Biochemist: The target is a YopX protein domain-containing protein from Campylobacter: MLKKLKYKKMNNLKAVRLNNGCDFKCNTIIENYRFDKSGKNITSTKLKGFILEDGDIFDVNFIESVLWVDLSDKDKNEYWIDLPSYTEDFYLEKPISVEAYFS

The starting design is a 79-residue minibinder: MDILKVRKEAEKYVDYLVDEEGLSLEETTKELKKVVNKYINQVKKEVDPGDKKKEKLLIIRLLKMGQRILKKLKERFEQ

This is the structural model for those sequences.
Amino acid sequence: MLKKLKYKKMNNLKAVRLNNGCDFKCNTIIENYRFDKSGKNITSTKLKGFILEDGDIFDVNFIESVLWVDLSDKDKNEYWIDLPSYTEDFYLEKPISVEAYFS
Amino acid sequence: MDILKVRKEAEKYVDYLVDEEGLSLEETTKELKKVVNKYINQVKKEVDPGDKKKEKLLIIRLLKMGQRILKKLKERFEQ
């Protein structure tokens, strides 16, 4: 089992901005995960899409940017982060256990 | 804008890119994104700037159309 698709709620994520279009509230992403041979550790993730608050699902390829809040910041400042035109796997420098990643 | 006509045109274009030009999933996805962006720009030009509700509705319909086409495209490459 090399990959698994999961929905993940992200408290940092507030909205998505579509191509030349509107902003939509969003706090949930869709990711693929890659696992090591043991299956106990995640070695990479890949952003696949977003679930909007109204239940619509958008593929990452149609999202221009996301509105992000830095939860470590006392003021909880929000800022827009541009997404790449095509996403790739994000390989972790060190694997993280499945248990730790989803806690 | 006629969303049914736009969808048929985009579907034909995507089919052409794959069947005749032999583009990869990644290459065809980039071209599909450009087509959807072109239609969104047309909506922004055609709809009265004061009618933001109509503009948003049409843009959402175009994006859902694009996603439907992309889903079918991904299924072609997985088979």

Where do they meet?

Structural biologist: Binder helices 2 and 3 lie across the target's strands and adjoining loops. There the target offers hydrophobic L18, F24, F58 and F62, acidic D56 and D59, and polar N20 and N61. Every structure and outcome here comes from prediction, not measurement. Each variant is made from and compared with the reference, the best design so far.

Biochemist: Does the variant with K44→R and K56→E weaken or strengthen association with the target?

Structural biologist: It weakens it, by prediction. In the reference, K44 on helix 2 hydrogen-bonds to the backbone of target N20, while K56 on helix 3 has no steady partner. The variant cannot be placed reliably, so the contacts don't explain the loss.

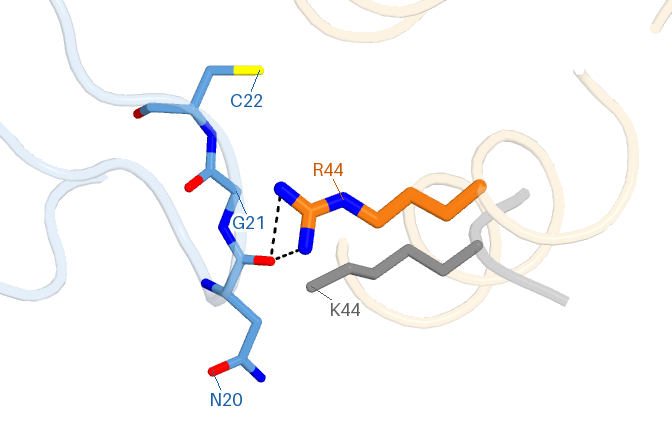
K44→R near target N20, G21 and C22, with the old side chain gray, the new one orange and target residues blue. Only one of the repeated predictions is pictured each time, with dashes for its possible hydrogen bonds; some don't hold up in repeat predictions, and the text doesn't count them.

Biochemist: With K33→E and K44→L, would the binder lose grip?

Structural biologist: Yes, its predicted grip loosens. K33 on helix 2 only grazes target N19, N61 and S85. No dependable arrangement emerges, but leucine's side chain cannot make K44's hydrogen bond, which may contribute.

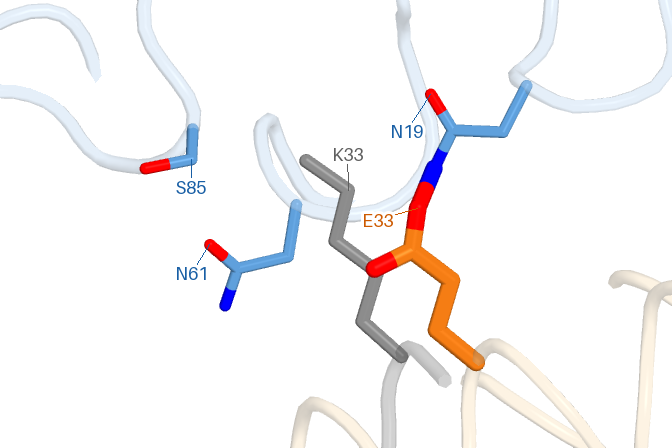
K33→E beside target N19, N61 and S85.

Biochemist: Do E26→D and G66→N push affinity up or down?

Structural biologist: Down, as modelled. Binder E26 rests against target Y86, and G66 on helix 3 skims target F62. Aspartate shortens the reach and asparagine adds bulk, but without a trustworthy structure either explanation is a guess.

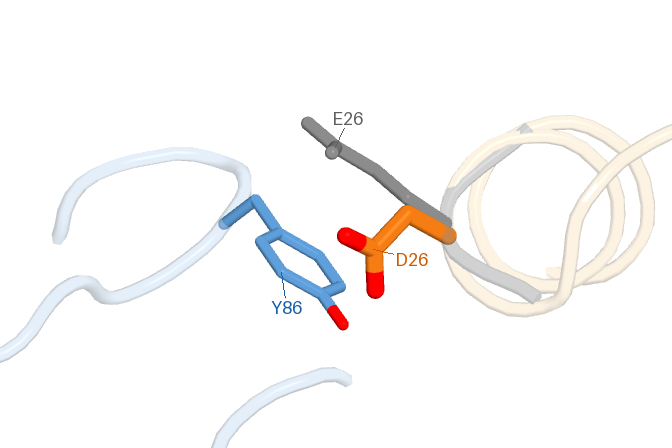
E26→D near target Y86, with the variant laid onto the reference pose.

Biochemist: Do L32→M and K33→E weaken or strengthen the association?

Structural biologist: They are predicted to weaken it. Binder L32 sits against target F62. Methionine is more flexible, and glutamate reverses the neighbouring charge, though where either ends up is uncertain.

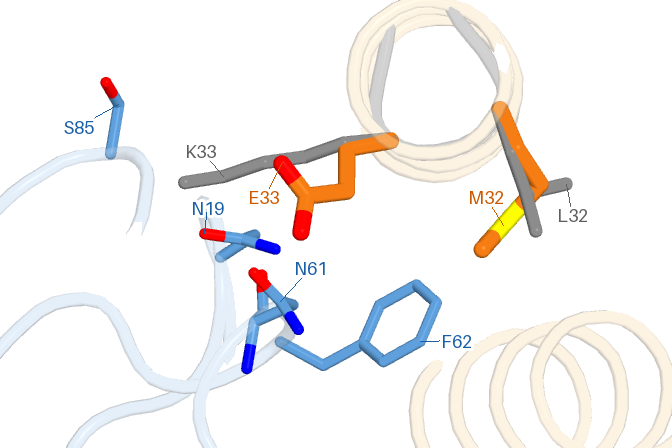
L32→M and K33→E overlaid on the reference pose, with target N19, N61, F62 and S85.

Biochemist: Would a variant with E26→D and N41→H lose grip?

Structural biologist: Yes, it is expected to. The edits alter both the contact with target Y86 and binder N41's hydrogen bond to target N20. The new geometry is unresolved, and although E26→D has now featured in two setbacks, neither isolates it.

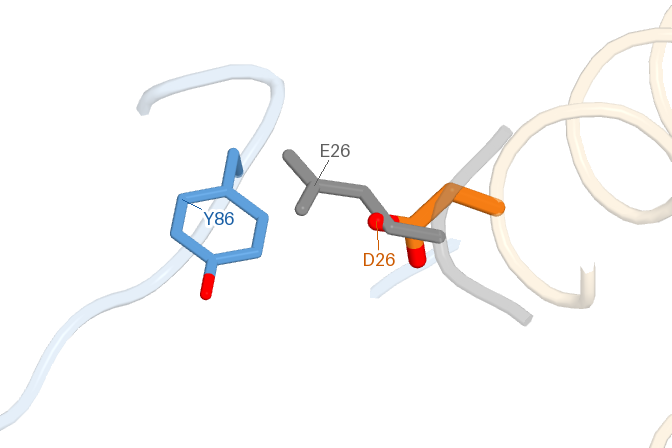
E26→D beside target Y86.

Biochemist: I'd welcome your opinion on whether L63→T and Q67→S push affinity up or down.

Structural biologist: Up, in the prediction, and this becomes the reference. On helix 3, L63 touches target L18 and F62, whereas T63 meets F58 and F62. Binder Q67 hydrogen-bonds to the backbone of target I57 and D59, and S67 keeps the D59 bond. Binder I59 also gains contact with target F24, and binder I60 with target D56 and F58. Together, the smaller side chains may let the helix settle closer to the strands.

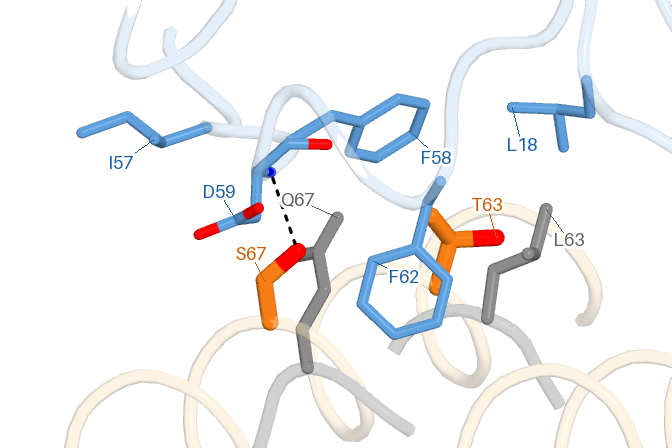
L63→T and Q67→S among target L18, I57, F58, D59 and F62.

Biochemist: Is the association weaker or stronger with L25→W and K44→N?

Structural biologist: Far weaker, as computed. Binder L25 only brushes target Y86, and tryptophan is much larger. Asparagine may be too short to replace K44 at the backbone of target N20, but no credible placement confirms that.

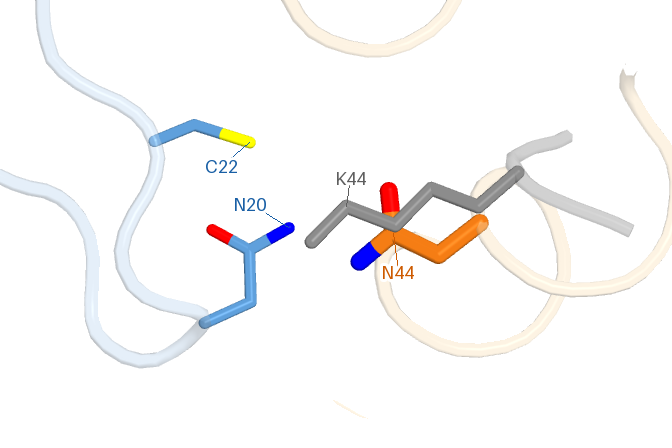
K44→N near target N20 and C22.

Biochemist: Would V36→F and L70→W cost the binder grip?

Structural biologist: Yes, its modelled grip loosens greatly. V36 on helix 2 and L70 on helix 3 both touch target F62, with L70 also meeting target D59 and N61. Two large aromatics might crowd that patch, though their positions are uncertain.

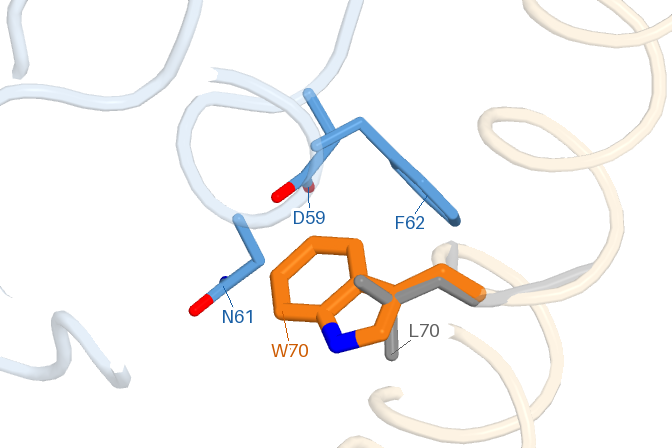
L70→W superimposed on the reference pose, with target D59, N61 and F62.

Biochemist: Which way do S67→I and L70→V move affinity?

Structural biologist: Sharply down, by prediction. Isoleucine lacks the hydroxyl that lets binder S67 bond to the backbone of target D59, and valine has less reach than L70 toward target F62. Both are plausible costs, but the complex is unresolved.

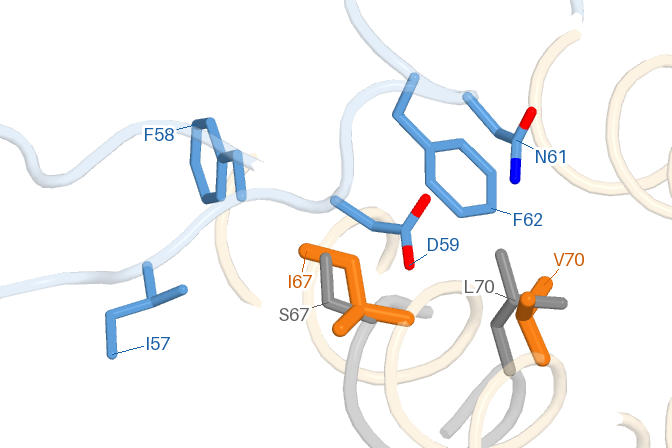
S67→I and L70→V with target I57, F58, D59, N61 and F62.

Biochemist: Does the variant with K56→I and I59→E weaken or strengthen binding?

Structural biologist: It greatly weakens predicted binding. In this reference, binder K56 and I59 both lean on target F24. A carboxylate beside that ring could be costly to strip of water, although no reliable structure shows it.

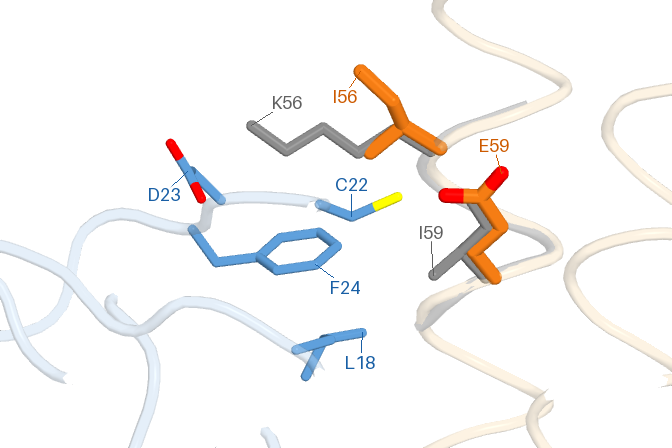
K56→I and I59→E laid onto the reference pose, with target L18, C22, D23 and F24.

Biochemist: If K64→Y and K74→Y were made, would the grip loosen?

Structural biologist: Yes, severely, according to the model. On helix 3, K64 forms a salt bridge with target D56, and K74 with target D59, despite the like charge of target K48 nearby. The variant finds no convincing fit, plausibly because tyrosine can form neither bridge.

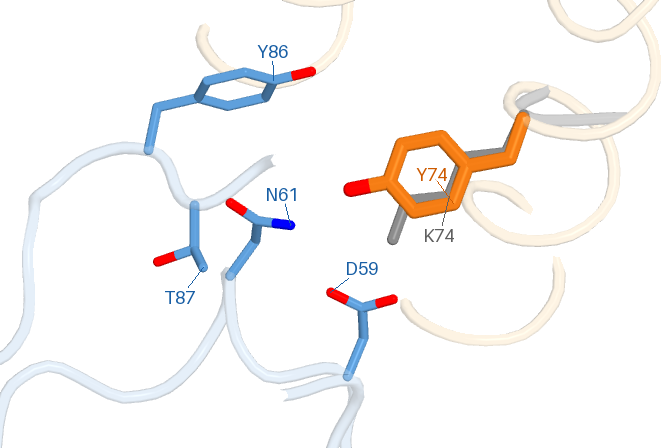
K74→Y overlaid on the reference pose, with target D59, N61, Y86 and T87.

Biochemist: Do N41→P and K44→R raise or lower affinity?

Structural biologist: They lower the computed affinity. Binder R44 preserves the hydrogen bond to the backbone of target N20, but P41 loses asparagine's faint contact there, and binder I59 leaves target F24. Proline may distort helix 2, since it lacks a backbone amide hydrogen.

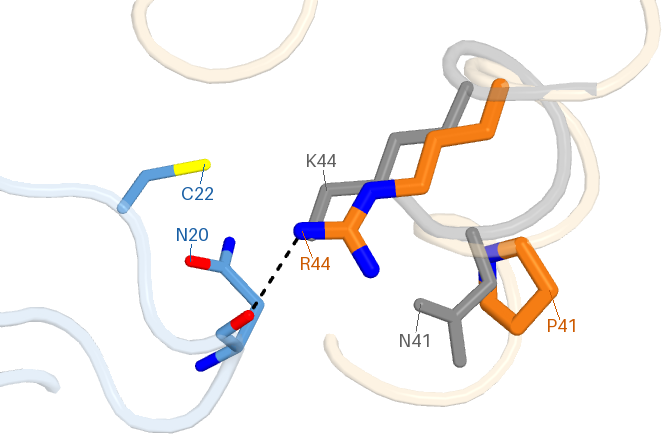
N41→P and K44→R near target N20 and C22.

Biochemist: Do E26→Q and V36→E weaken or strengthen the association?

Structural biologist: They weaken it greatly, in the prediction. Glutamine removes a charge beside target Y86, while glutamate introduces one where valine meets target F62. I suspect the second, but the edits come together and the new contacts are unknown.

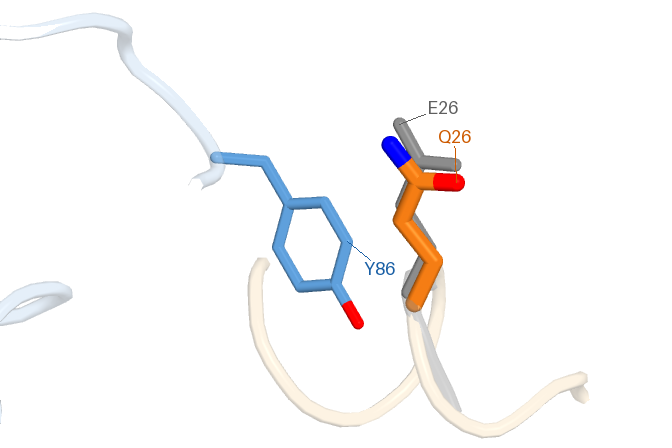
E26→Q superimposed on the reference pose, beside target Y86.

Biochemist: Would the binder lose grip with P49→K and I60→K?

Structural biologist: No, its predicted grip tightens, and both edits enter the reference. Binder position 49, in a loop, has no steady target contact either way. K60 keeps isoleucine's contacts with target F24 and F58, reaches L52, and forms salt bridges with D54 and D56. Lysine seems suited here, with a hydrocarbon stem for the rings and a charged tip for the acids, though it isn't tested alone.

Binder K56 also gains a hydrogen bond to the backbone of target D23, and binder S67 meets target F58. Meanwhile binder E26, K33 and I59 let go of target Y86, S85 and F24, respectively.

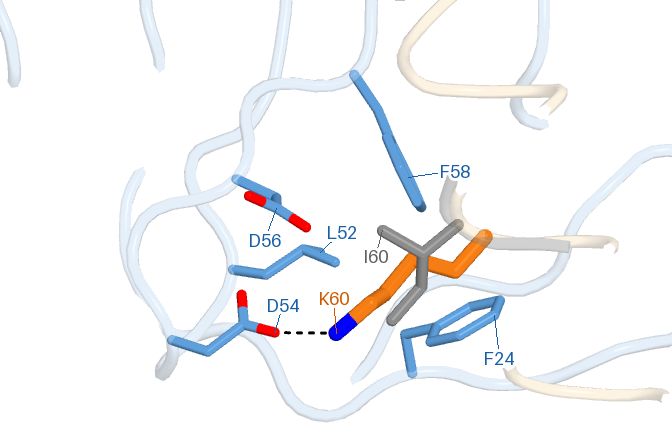
I60→K among target F24, L52, D54, D56 and F58.

Biochemist: What is your view of T29→M with K60→H: affinity up or down?

Structural biologist: Neither, it seems from the model, so the reference stands. Binder M29 only grazes target N61, where threonine makes fuller contact. H60 retains target F24, L52 and F58, trading the salt bridges for a hydrogen bond to D56. Binder L32 and K33 leave target F62, while binder K44 adds contact with target N20. These shifts may roughly cancel.

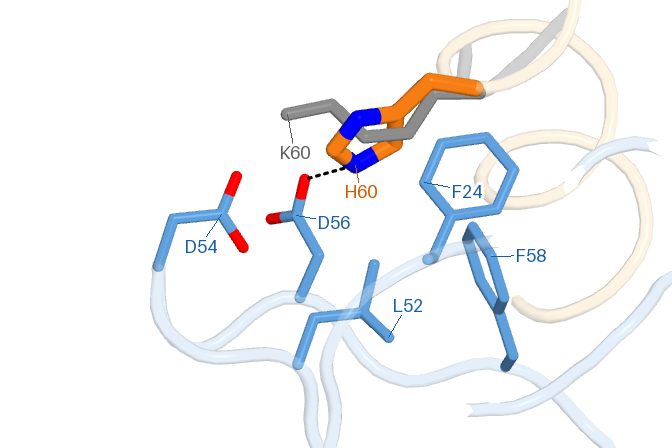
K60→H among target F24, L52, D54, D56 and F58.

Biochemist: Does the variant with T29→Y and V36→F associate more weakly or more strongly?

Structural biologist: Much more weakly, as predicted. Y29 still meets target N61, and F36 still meets target F62, which binder L70 now touches too. However, binder L32 loses target F62, and binder K33 loses target N61 and F62. The bulky rings may be displacing their neighbours on helix 2.

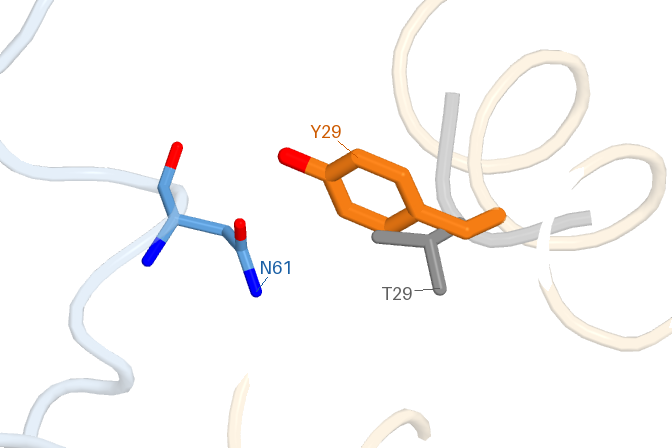
T29→Y beside target N61.

Biochemist: Would I40→V and I59→L loosen the grip?

Structural biologist: No, the modelled grip tightens, giving a new reference. Binder V40 keeps the contact with target N20. L59 holds target C22 as isoleucine does, but also lies against N20 and hydrogen-bonds to it through its own backbone. Binder T63 gains a hydrogen bond to N20 too. Binder K64 reaches target F58, and S67 shifts its packing from target D59 to F62. The paired changes in shape apparently fit the target's N20 loop better.

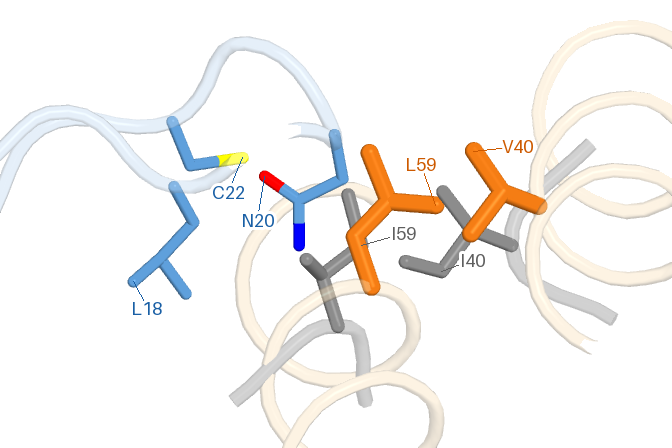
I40→V and I59→L with target L18, N20 and C22.

Biochemist: Do V40→S and L70→H send affinity up or down?

Structural biologist: Down, by computation. S40 adds a hydrogen bond to target N20, and H70 makes one to target D59 while staying against N61 and F62. Yet binder V36 loses target F62. The new polar bonds may not repay the loss of hydrophobic surface.

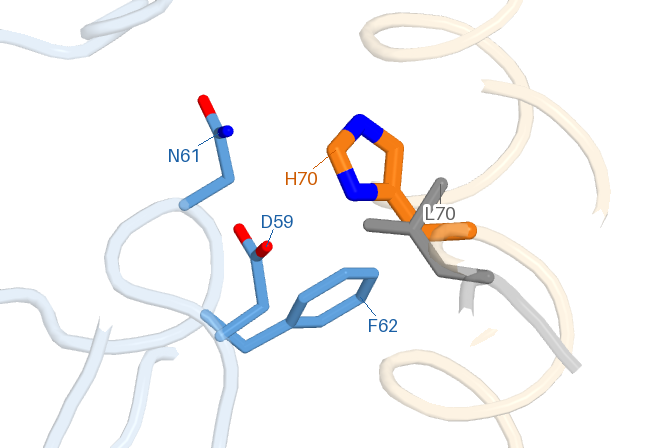
L70→H beside target D59, N61 and F62.

Biochemist: Do K33→L and L70→H weaken or strengthen the association?

Structural biologist: They are expected to weaken it greatly. In this reference, binder K33 hydrogen-bonds to the backbone of target N61 and, like binder L70, lies against N61 and F62. Leucine cannot supply that bond, so the pair may disturb the same loop from two sides, though the variant has no dependable placement.

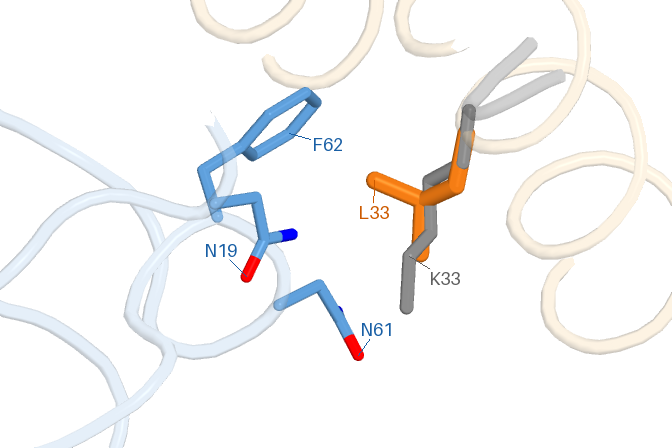
K33→L near target N19, N61 and F62.

Biochemist: Which design comes out best overall?

Structural biologist: The one carrying I40→V, P49→K, I59→L, I60→K, L63→T and Q67→S: MDILKVRKEAEKYVDYLVDEEGLSLEETTKELKKVVNKYVNQVKKEVDKGDKKKEKLLLKRLTKMGSRILKKLKERFEQ

Its interface is confidently modelled, and it is predicted to bind far better than the start.

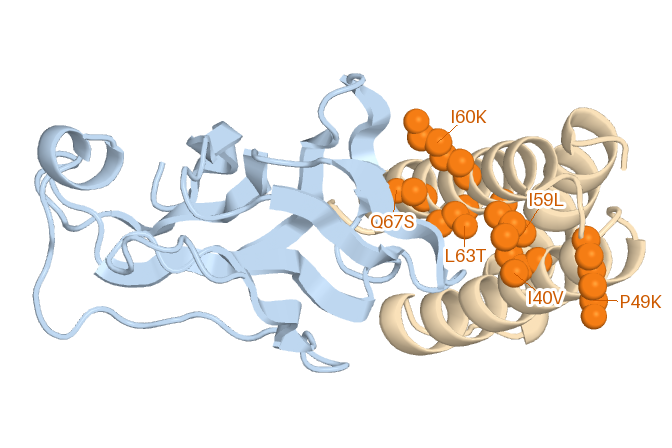
The whole final complex, with the target pale blue, the binder pale orange and side chains that differ from the start as orange spheres.

Biochemist: So what does this target want from a binder?

Structural biologist: The predictions favor small polar residues at binder positions 63 and 67, lying against target F58 and F62 and hydrogen-bonding to N20 and the D59 backbone. Binder lysines at 60, 64 and 74 pair with the target's acidic D54, D56 and D59, although histidine at 60 seems tolerated. Target F62 is best surrounded by moderate aliphatic side chains, as in binder L32, V36 and L70, while binder V40 and L59 suit the N20 loop. Binder K33, K44 and K56 supply long hydrogen-bond donors to the target backbone at N61, N20 and D23.

Because the edits come in pairs, single-position rules remain inferences. Still, the predictions disfavor large aromatics or acids around target F62, proline within helix 2, swapping the binder's hydrophobic 40 and 70 for polar residues, and replacing its salt-bridging or backbone-bonding side chains with hydrophobic ones.